# Minibinder variants against a LytTR family regulator

The target is a LytTR family transcriptional regulator from Lachnospiraceae.

Target sequence: MSDLLDIKLIIDKACEKLTVTIRNKERNDDVEGVIAAIEAYANKKIPMIPAYFKNSVVMLPQGQIFRLYISNRKVMIRTSGRVYEVRKNLSELEKTLDQDRFVRISQSEIINIRKVKRFDFSAVGTIGVEMENGESTWVARRRVRDVKNVLMKGGSHGSEN

Starting binder sequence: DNYTLAELESILAITLYYYYQNVDPERVFVVNFDNLRDPEFRRMLAAAYRQYQRIRAGESDGREFARLMRALLAKFGTVLN

This is the structural model for those sequences.
Amino acid sequence: MSDLLDIKLIIDKACEKLTVTIRNKERNDDVEGVIAAIEAYANKKIPMIPAYFKNSVVMLPQGQIFRLYISNRKVMIRTSGRVYEVRKNLSELEKTLDQDRFVRISQSEIINIRKVKRFDFSAVGTIGVEMENGESTWVARRRVRDVKNVLMKGGSHGSEN
Amino acid sequence: DNYTLAELESILAITLYYYYQNVDPERVFVVNFDNLRDPEFRRMLAAAYRQYQRIRAGESDGREFARLMRALLAKFGTVLN
């Protein structure tokens, strides 16, 4: 047993995400060690995505992803720099992706809402999407309610006005 | 000792994944598979993989793995911009 930490668990159904509060007399080596351990755990909870291009492999951090989409029967990932191929289907990727940041907008596309410049609600029965990199797409009619729900829960990203 | 090319691809993927998750999550390296034909790359990758196996067995704290992977990536990896 460690005498270092007094850990208190509080369950609050109104809480939107796991929150850690560190209370100590000063910011010392013990505090830094605890922060590092929490950050290491959090990083393992948001896995990188293996991606392929030009006979190479890279482990993509999810924060770099703009769009995941099907093109020519392959699953592709758009980043600010280039497009990668992924060796998993969109349904498998959807389970791995951070659901606070990624939303499926059609059978063939998932977007990162943190990378949306603007949502356009002016068209009846759909939502227009402009990504920060200038690319545009549209939410499929049957997905509109799901996307609205994600935007309402996630708050402020990319909303016009 | 004598890994096939397919085994080396798998070894590279798992060691890269472990490295990013546990050692240096701030830099993303690209590794070209042509390196799997380079004897020096293969020796360095195999050495890093042995250290990974020791970590899995509870026989290493990961410092030697990190050192070996940093050396491998410095020589053969390209930082993604």

All structures and effects on binding described here come from computational predictions of the interface, and none has been measured.

## The binder's loops and second helix

Problem: How does D34N, which removes a negative charge from the binder's second helix, affect binding?

Solution: Predicted affinity is lower, so the starting design remains the parent. Binder Asp34 hydrogen-bonds to target Asn55, whereas the variant cannot be placed reliably on the target. Asparagine is similar in size and can also form hydrogen bonds, which suggests that the charge matters.

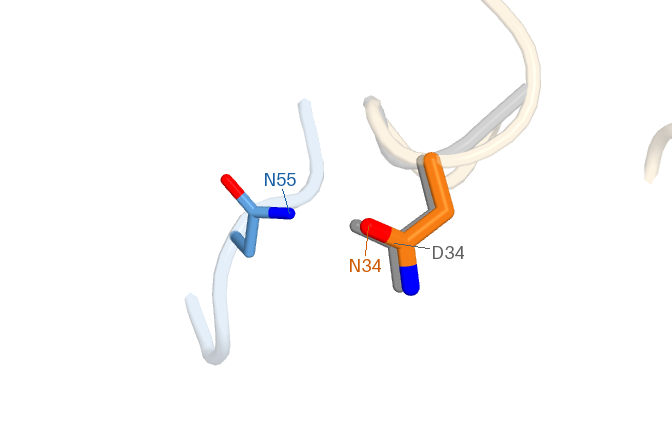
D34N is overlaid on the parent's pose beside target Asn55, with the old side chain gray, the new one orange and the target blue. Here and below, any dashes link polar atoms that lie close in one sampled model; a bond that most other predictions lack is treated as absent in the text.

Problem: What follows from L80V, in the loop at the binder's C-terminus?

Solution: The change is predicted to diminish binding and is dropped. Binder Leu80 only grazes target Val58, Leu60, Gln64, Arg82 and Tyr84, and with valine the binding mode becomes uncertain. The shorter side chain may not reach this patch, though such light contacts explain little.

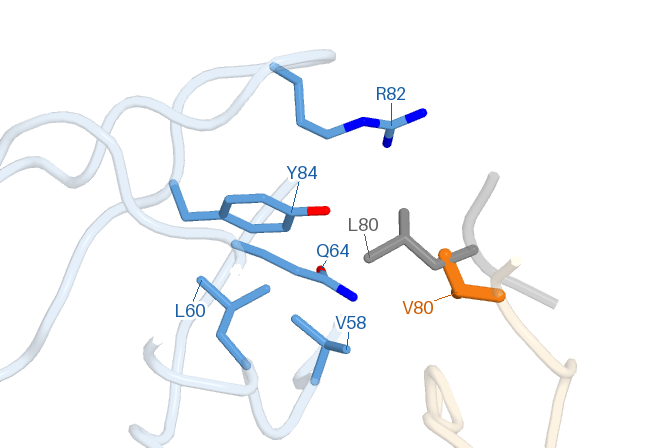
L80V is shown with target Val58, Leu60, Gln64, Arg82 and Tyr84.

Problem: V30E puts an acid in the loop preceding the binder's second helix. What is the effect?

Solution: Predicted affinity is much higher, and this variant becomes the parent. Binder Val30 rests against target Val58, while Glu30 contacts and hydrogen-bonds to target Ser56 and forms a salt bridge with target Arg82. That charge pairing probably drives the gain. Binder Asn32 also adds a hydrogen bond to target Asn55, and binder Leu80 settles against target Val58.

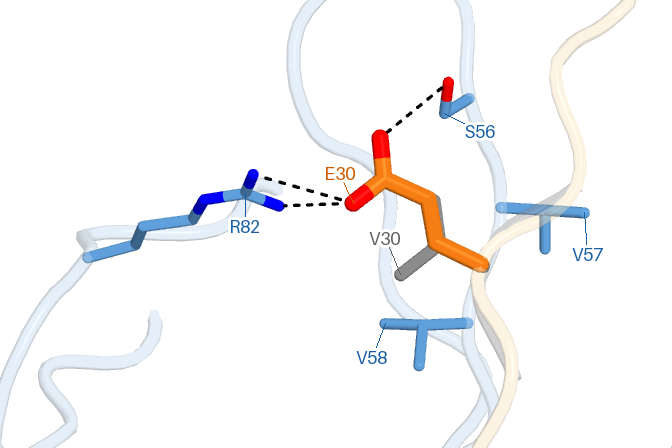
V30E appears with target Ser56, Val57, Val58 and Arg82, the old binder superposed on the new pose.

## Side chains on the binder's helices

Problem: What does Y17H, an exchange of rings in the binder's first helix, do?

Solution: It is predicted to destabilize the complex, so tyrosine stays. Binder Tyr17 lies against target Pro50 and Met59, while histidine keeps Met59 but trades Pro50 for Met48. Its smaller, more polar ring may cover this nonpolar surface less well.

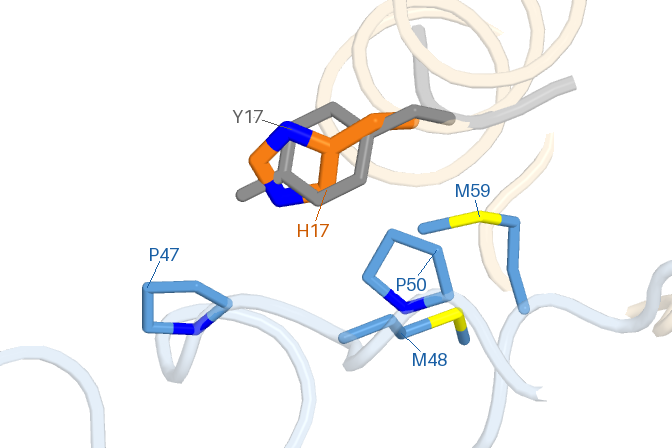
Y17H is shown with target Pro47, Met48, Pro50 and Met59.

Problem: A13V enlarges a side chain one turn earlier in that helix. How does it fare?

Solution: The change is predicted to be beneficial and is carried forward. Binder Ala13 brushes target Tyr52 and Met59, and valine extends these faint contacts to target Pro50 and Val57. It may fill a hydrophobic gap, but the contacts offer only weak support, since binder Leu12 also loses its packing against target Val57.

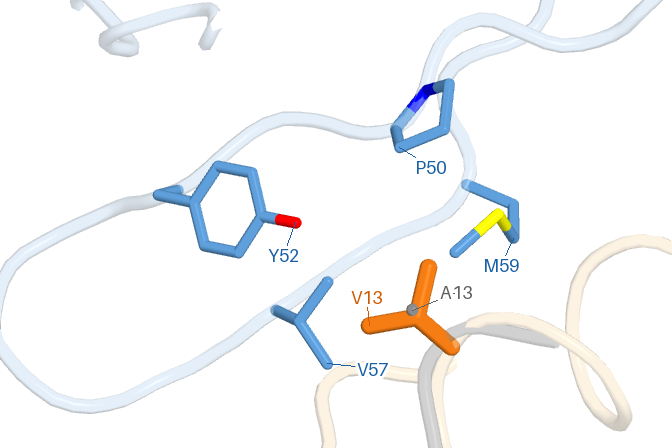
A13V is shown among target Pro50, Tyr52, Val57 and Met59.

Problem: What happens when F33G removes a side chain from the binder's second helix?

Solution: This is predicted to be severely damaging, and the parent is kept. Binder Phe33 nestles against target Tyr52, Asn55, Ser56 and Val57, but glycine retains only the backbone hydrogen bond with Asn55. Binder Asn32 loses its hydrogen bonds to target Asn55 and Ser56, as does binder Gln21 to the backbone of target Met48. Lost hydrophobic burial is the likely cause, perhaps compounded by glycine's flexibility.

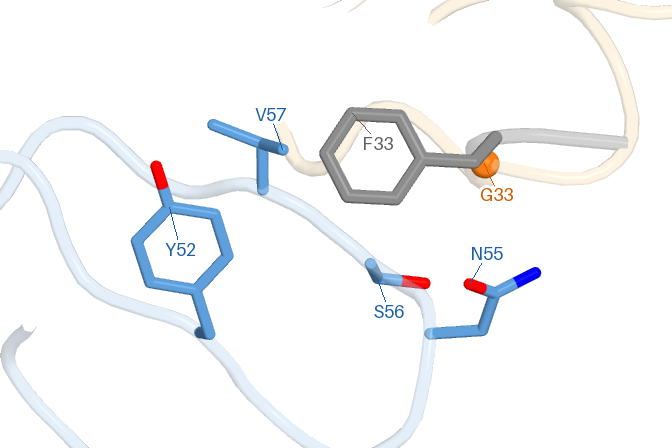
F33G is shown with target Tyr52, Asn55, Ser56 and Val57.

## The connecting loop and first helix

Problem: How does N32S, in the loop just before the binder's second helix, compare with the parent?

Solution: It is predicted to be neutral and is not adopted. Binder Asn32 hydrogen-bonds to target Asn55 and Ser56, which the shorter serine scarcely reaches. These bonds seem to add little, possibly because water can satisfy the same groups.

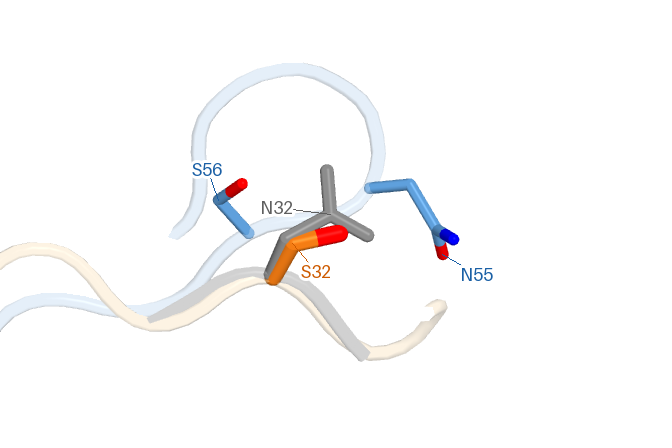
N32S is shown beside target Asn55 and Ser56.

Problem: Y20S replaces a ring in the binder's first helix with a small polar group. What results?

Solution: The change is predicted to boost binding greatly and joins the parent. Binder Ser20 contacts target Met48 and Met59, just as Tyr20 does, so the differences lie elsewhere. Binder Tyr17 gains packing against target Met48, binder Gln21 hydrogen-bonds to the backbone of target Ile46, and binder Glu30 meets target Val58. Hydrogen bonds from binder Glu30 and Asn32 to target Ser56 and Asn55, respectively, disappear. Removing the bulky ring plausibly lets the helix seat better.

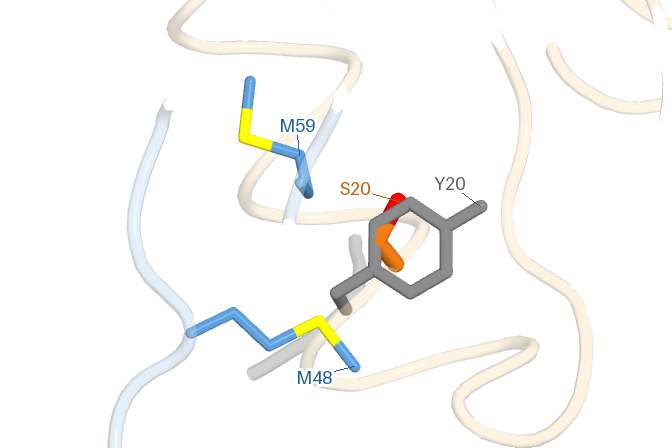
Y20S is shown with target Met48 and Met59.

Problem: With Ser20 now in the binder, what does the loop change N32S do?

Solution: Predicted affinity is again about the same, and asparagine stays. Binder Asn32 here hydrogen-bonds only to target Ser56, while serine skims target Asn55 and Ser56. The remaining bond also appears dispensable.

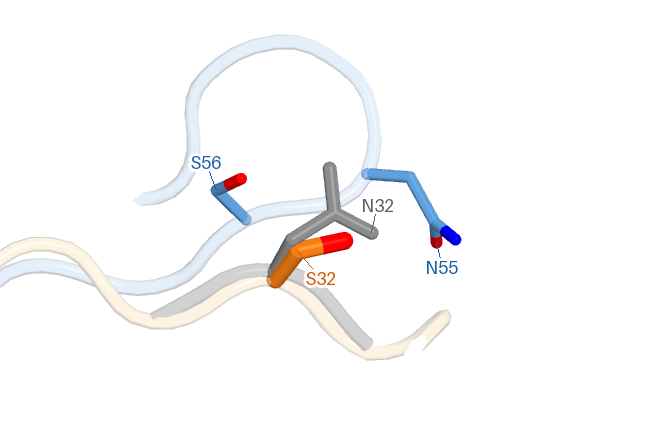
N32S appears with target Asn55 and Ser56, the old binder superposed on the new pose.

Problem: What is the effect of shortening a side chain in the binder's first helix with L16V?

Solution: Valine is predicted to be tolerated, without a gain that would replace the parent. Both binder Leu16 and Val16 sit against target Met59, so a smaller nonpolar group apparently suffices.

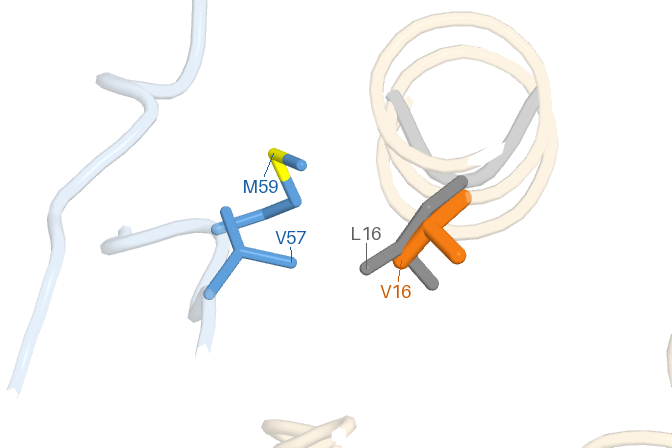
L16V is shown with target Val57 and Met59.

## Helix positions facing the target's strands and loops

Problem: D34E lengthens an acidic side chain in the binder's second helix. How does binding respond?

Solution: The change is predicted to be neutral, and the parent stands. Binder Glu34 only brushes target Asn55, losing the hydrogen bond made by Asp34, while binder Asn32 switches its bond from target Ser56 to Asn55. Together with D34N, this suggests that charge matters more than that bond, although the two variants have different parents and no charged partner is evident.

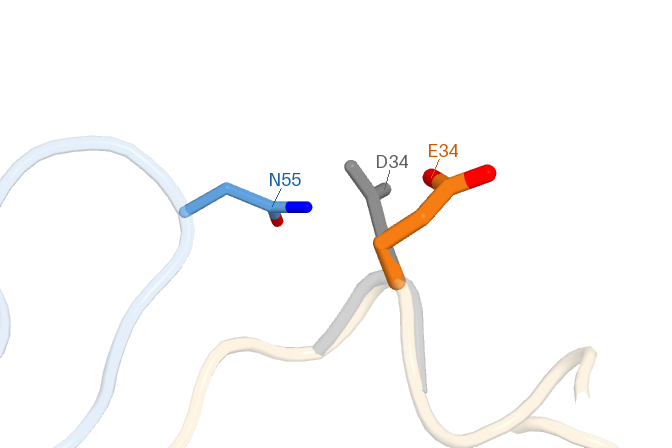
D34E appears beside target Asn55, the old binder superposed on the new pose.

Problem: L16I moves a side-chain branch in the binder's first helix. What follows?

Solution: Predicted affinity hardly moves, so leucine is retained. Binder Ile16 contacts target Met59 as leucine and valine do, suggesting that this flexible methionine accommodates several aliphatic shapes.

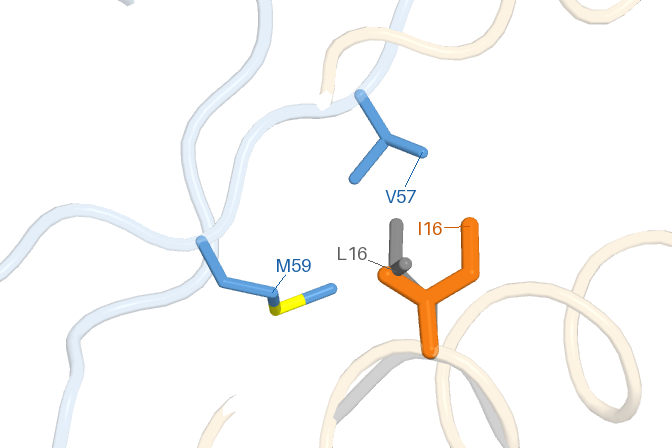
L16I appears with target Val57 and Met59, the old binder superposed on the new pose.

Problem: What happens when S20A removes a hydroxyl from the same helix?

Solution: Alanine is predicted to be tolerated but no better, and serine stays. Binder Ala20 keeps Ser20's contact with target Met59 but loses Met48, and binder Leu80 loses its packing against target Arg82. The predicted benefit of Y20S therefore probably reflects small size more than serine's hydroxyl.

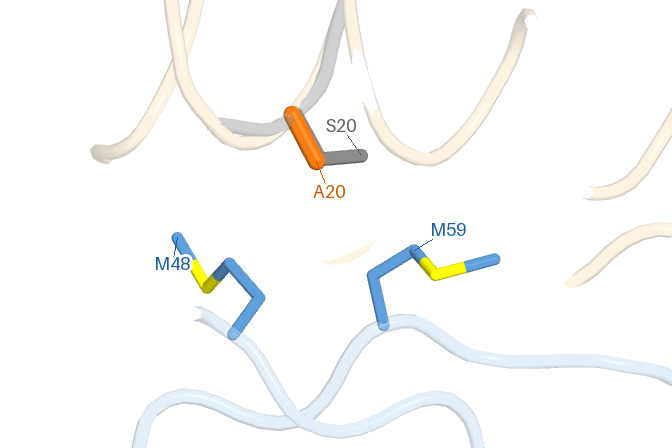
S20A appears with target Met48 and Met59, the old binder superposed on the new pose.

## The junction of loop and second helix

Problem: How does the binder fare with N32Y, which places an aromatic ring in the loop?

Solution: The change is predicted to destabilize the complex greatly and is discarded. Binder Asn32 hydrogen-bonds to target Ser56, but the tyrosine variant yields no dependable binding geometry. Since serine gives up that bond at no predicted cost, crowding by the ring is the likelier explanation.

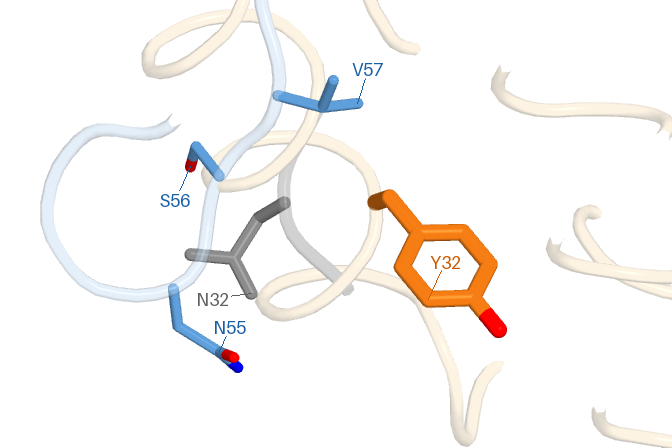
N32Y is overlaid on the parent's pose with target Asn55, Ser56 and Val57.

Problem: F33L makes an aromatic position in the binder's second helix aliphatic. What is the outcome?

Solution: It is predicted to be neutral, leaving the parent in place. Binder Leu33 preserves Phe33's packing against target Tyr52, Asn55 and Val57 and its backbone bond with Asn55. Target Ser56 loses both its packing with this residue and its hydrogen bond to binder Asn32. Alongside F33G, this implies a need for hydrophobic bulk, with aromaticity optional.

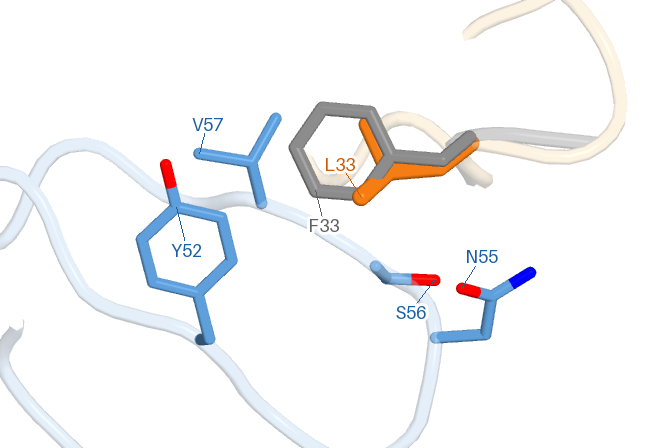
F33L appears with target Tyr52, Asn55, Ser56 and Val57, the old binder superposed on the new pose.

## The whole interface

The best design carries V30E, A13V and Y20S. Its interface is modelled with confidence, and its predicted affinity is far higher than that of the starting binder.

Best binder sequence: DNYTLAELESILVITLYYYSQNVDPERVFEVNFDNLRDPEFRRMLAAAYRQYQRIRAGESDGREFARLMRALLAKFGTVLN

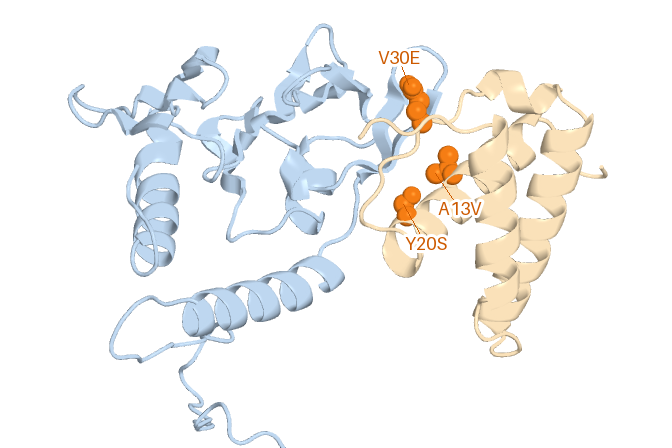
The whole complex shows the target in pale blue, the binder in pale orange and the side chains that differ from the start as orange spheres.

The predictions favor a binder that follows the target strand from Ser56 to Met59, with binder Val31 and Phe33 making backbone hydrogen bonds to target Val57 and the adjoining Asn55. In this part of the binder, they favor glutamate at 30 opposite target Arg82, a compact residue at 32, phenylalanine or leucine at 33, and an acid at 34.

Against target Met48, Pro50 and Met59, the binder's first helix is predicted to do best with valine at 13, an aliphatic residue at 16, tyrosine at 17, and serine or alanine at 20. The predictions argue against tyrosine at binder positions 20 and 32, histidine at 17, glycine at 33, asparagine at 34 and valine at 80.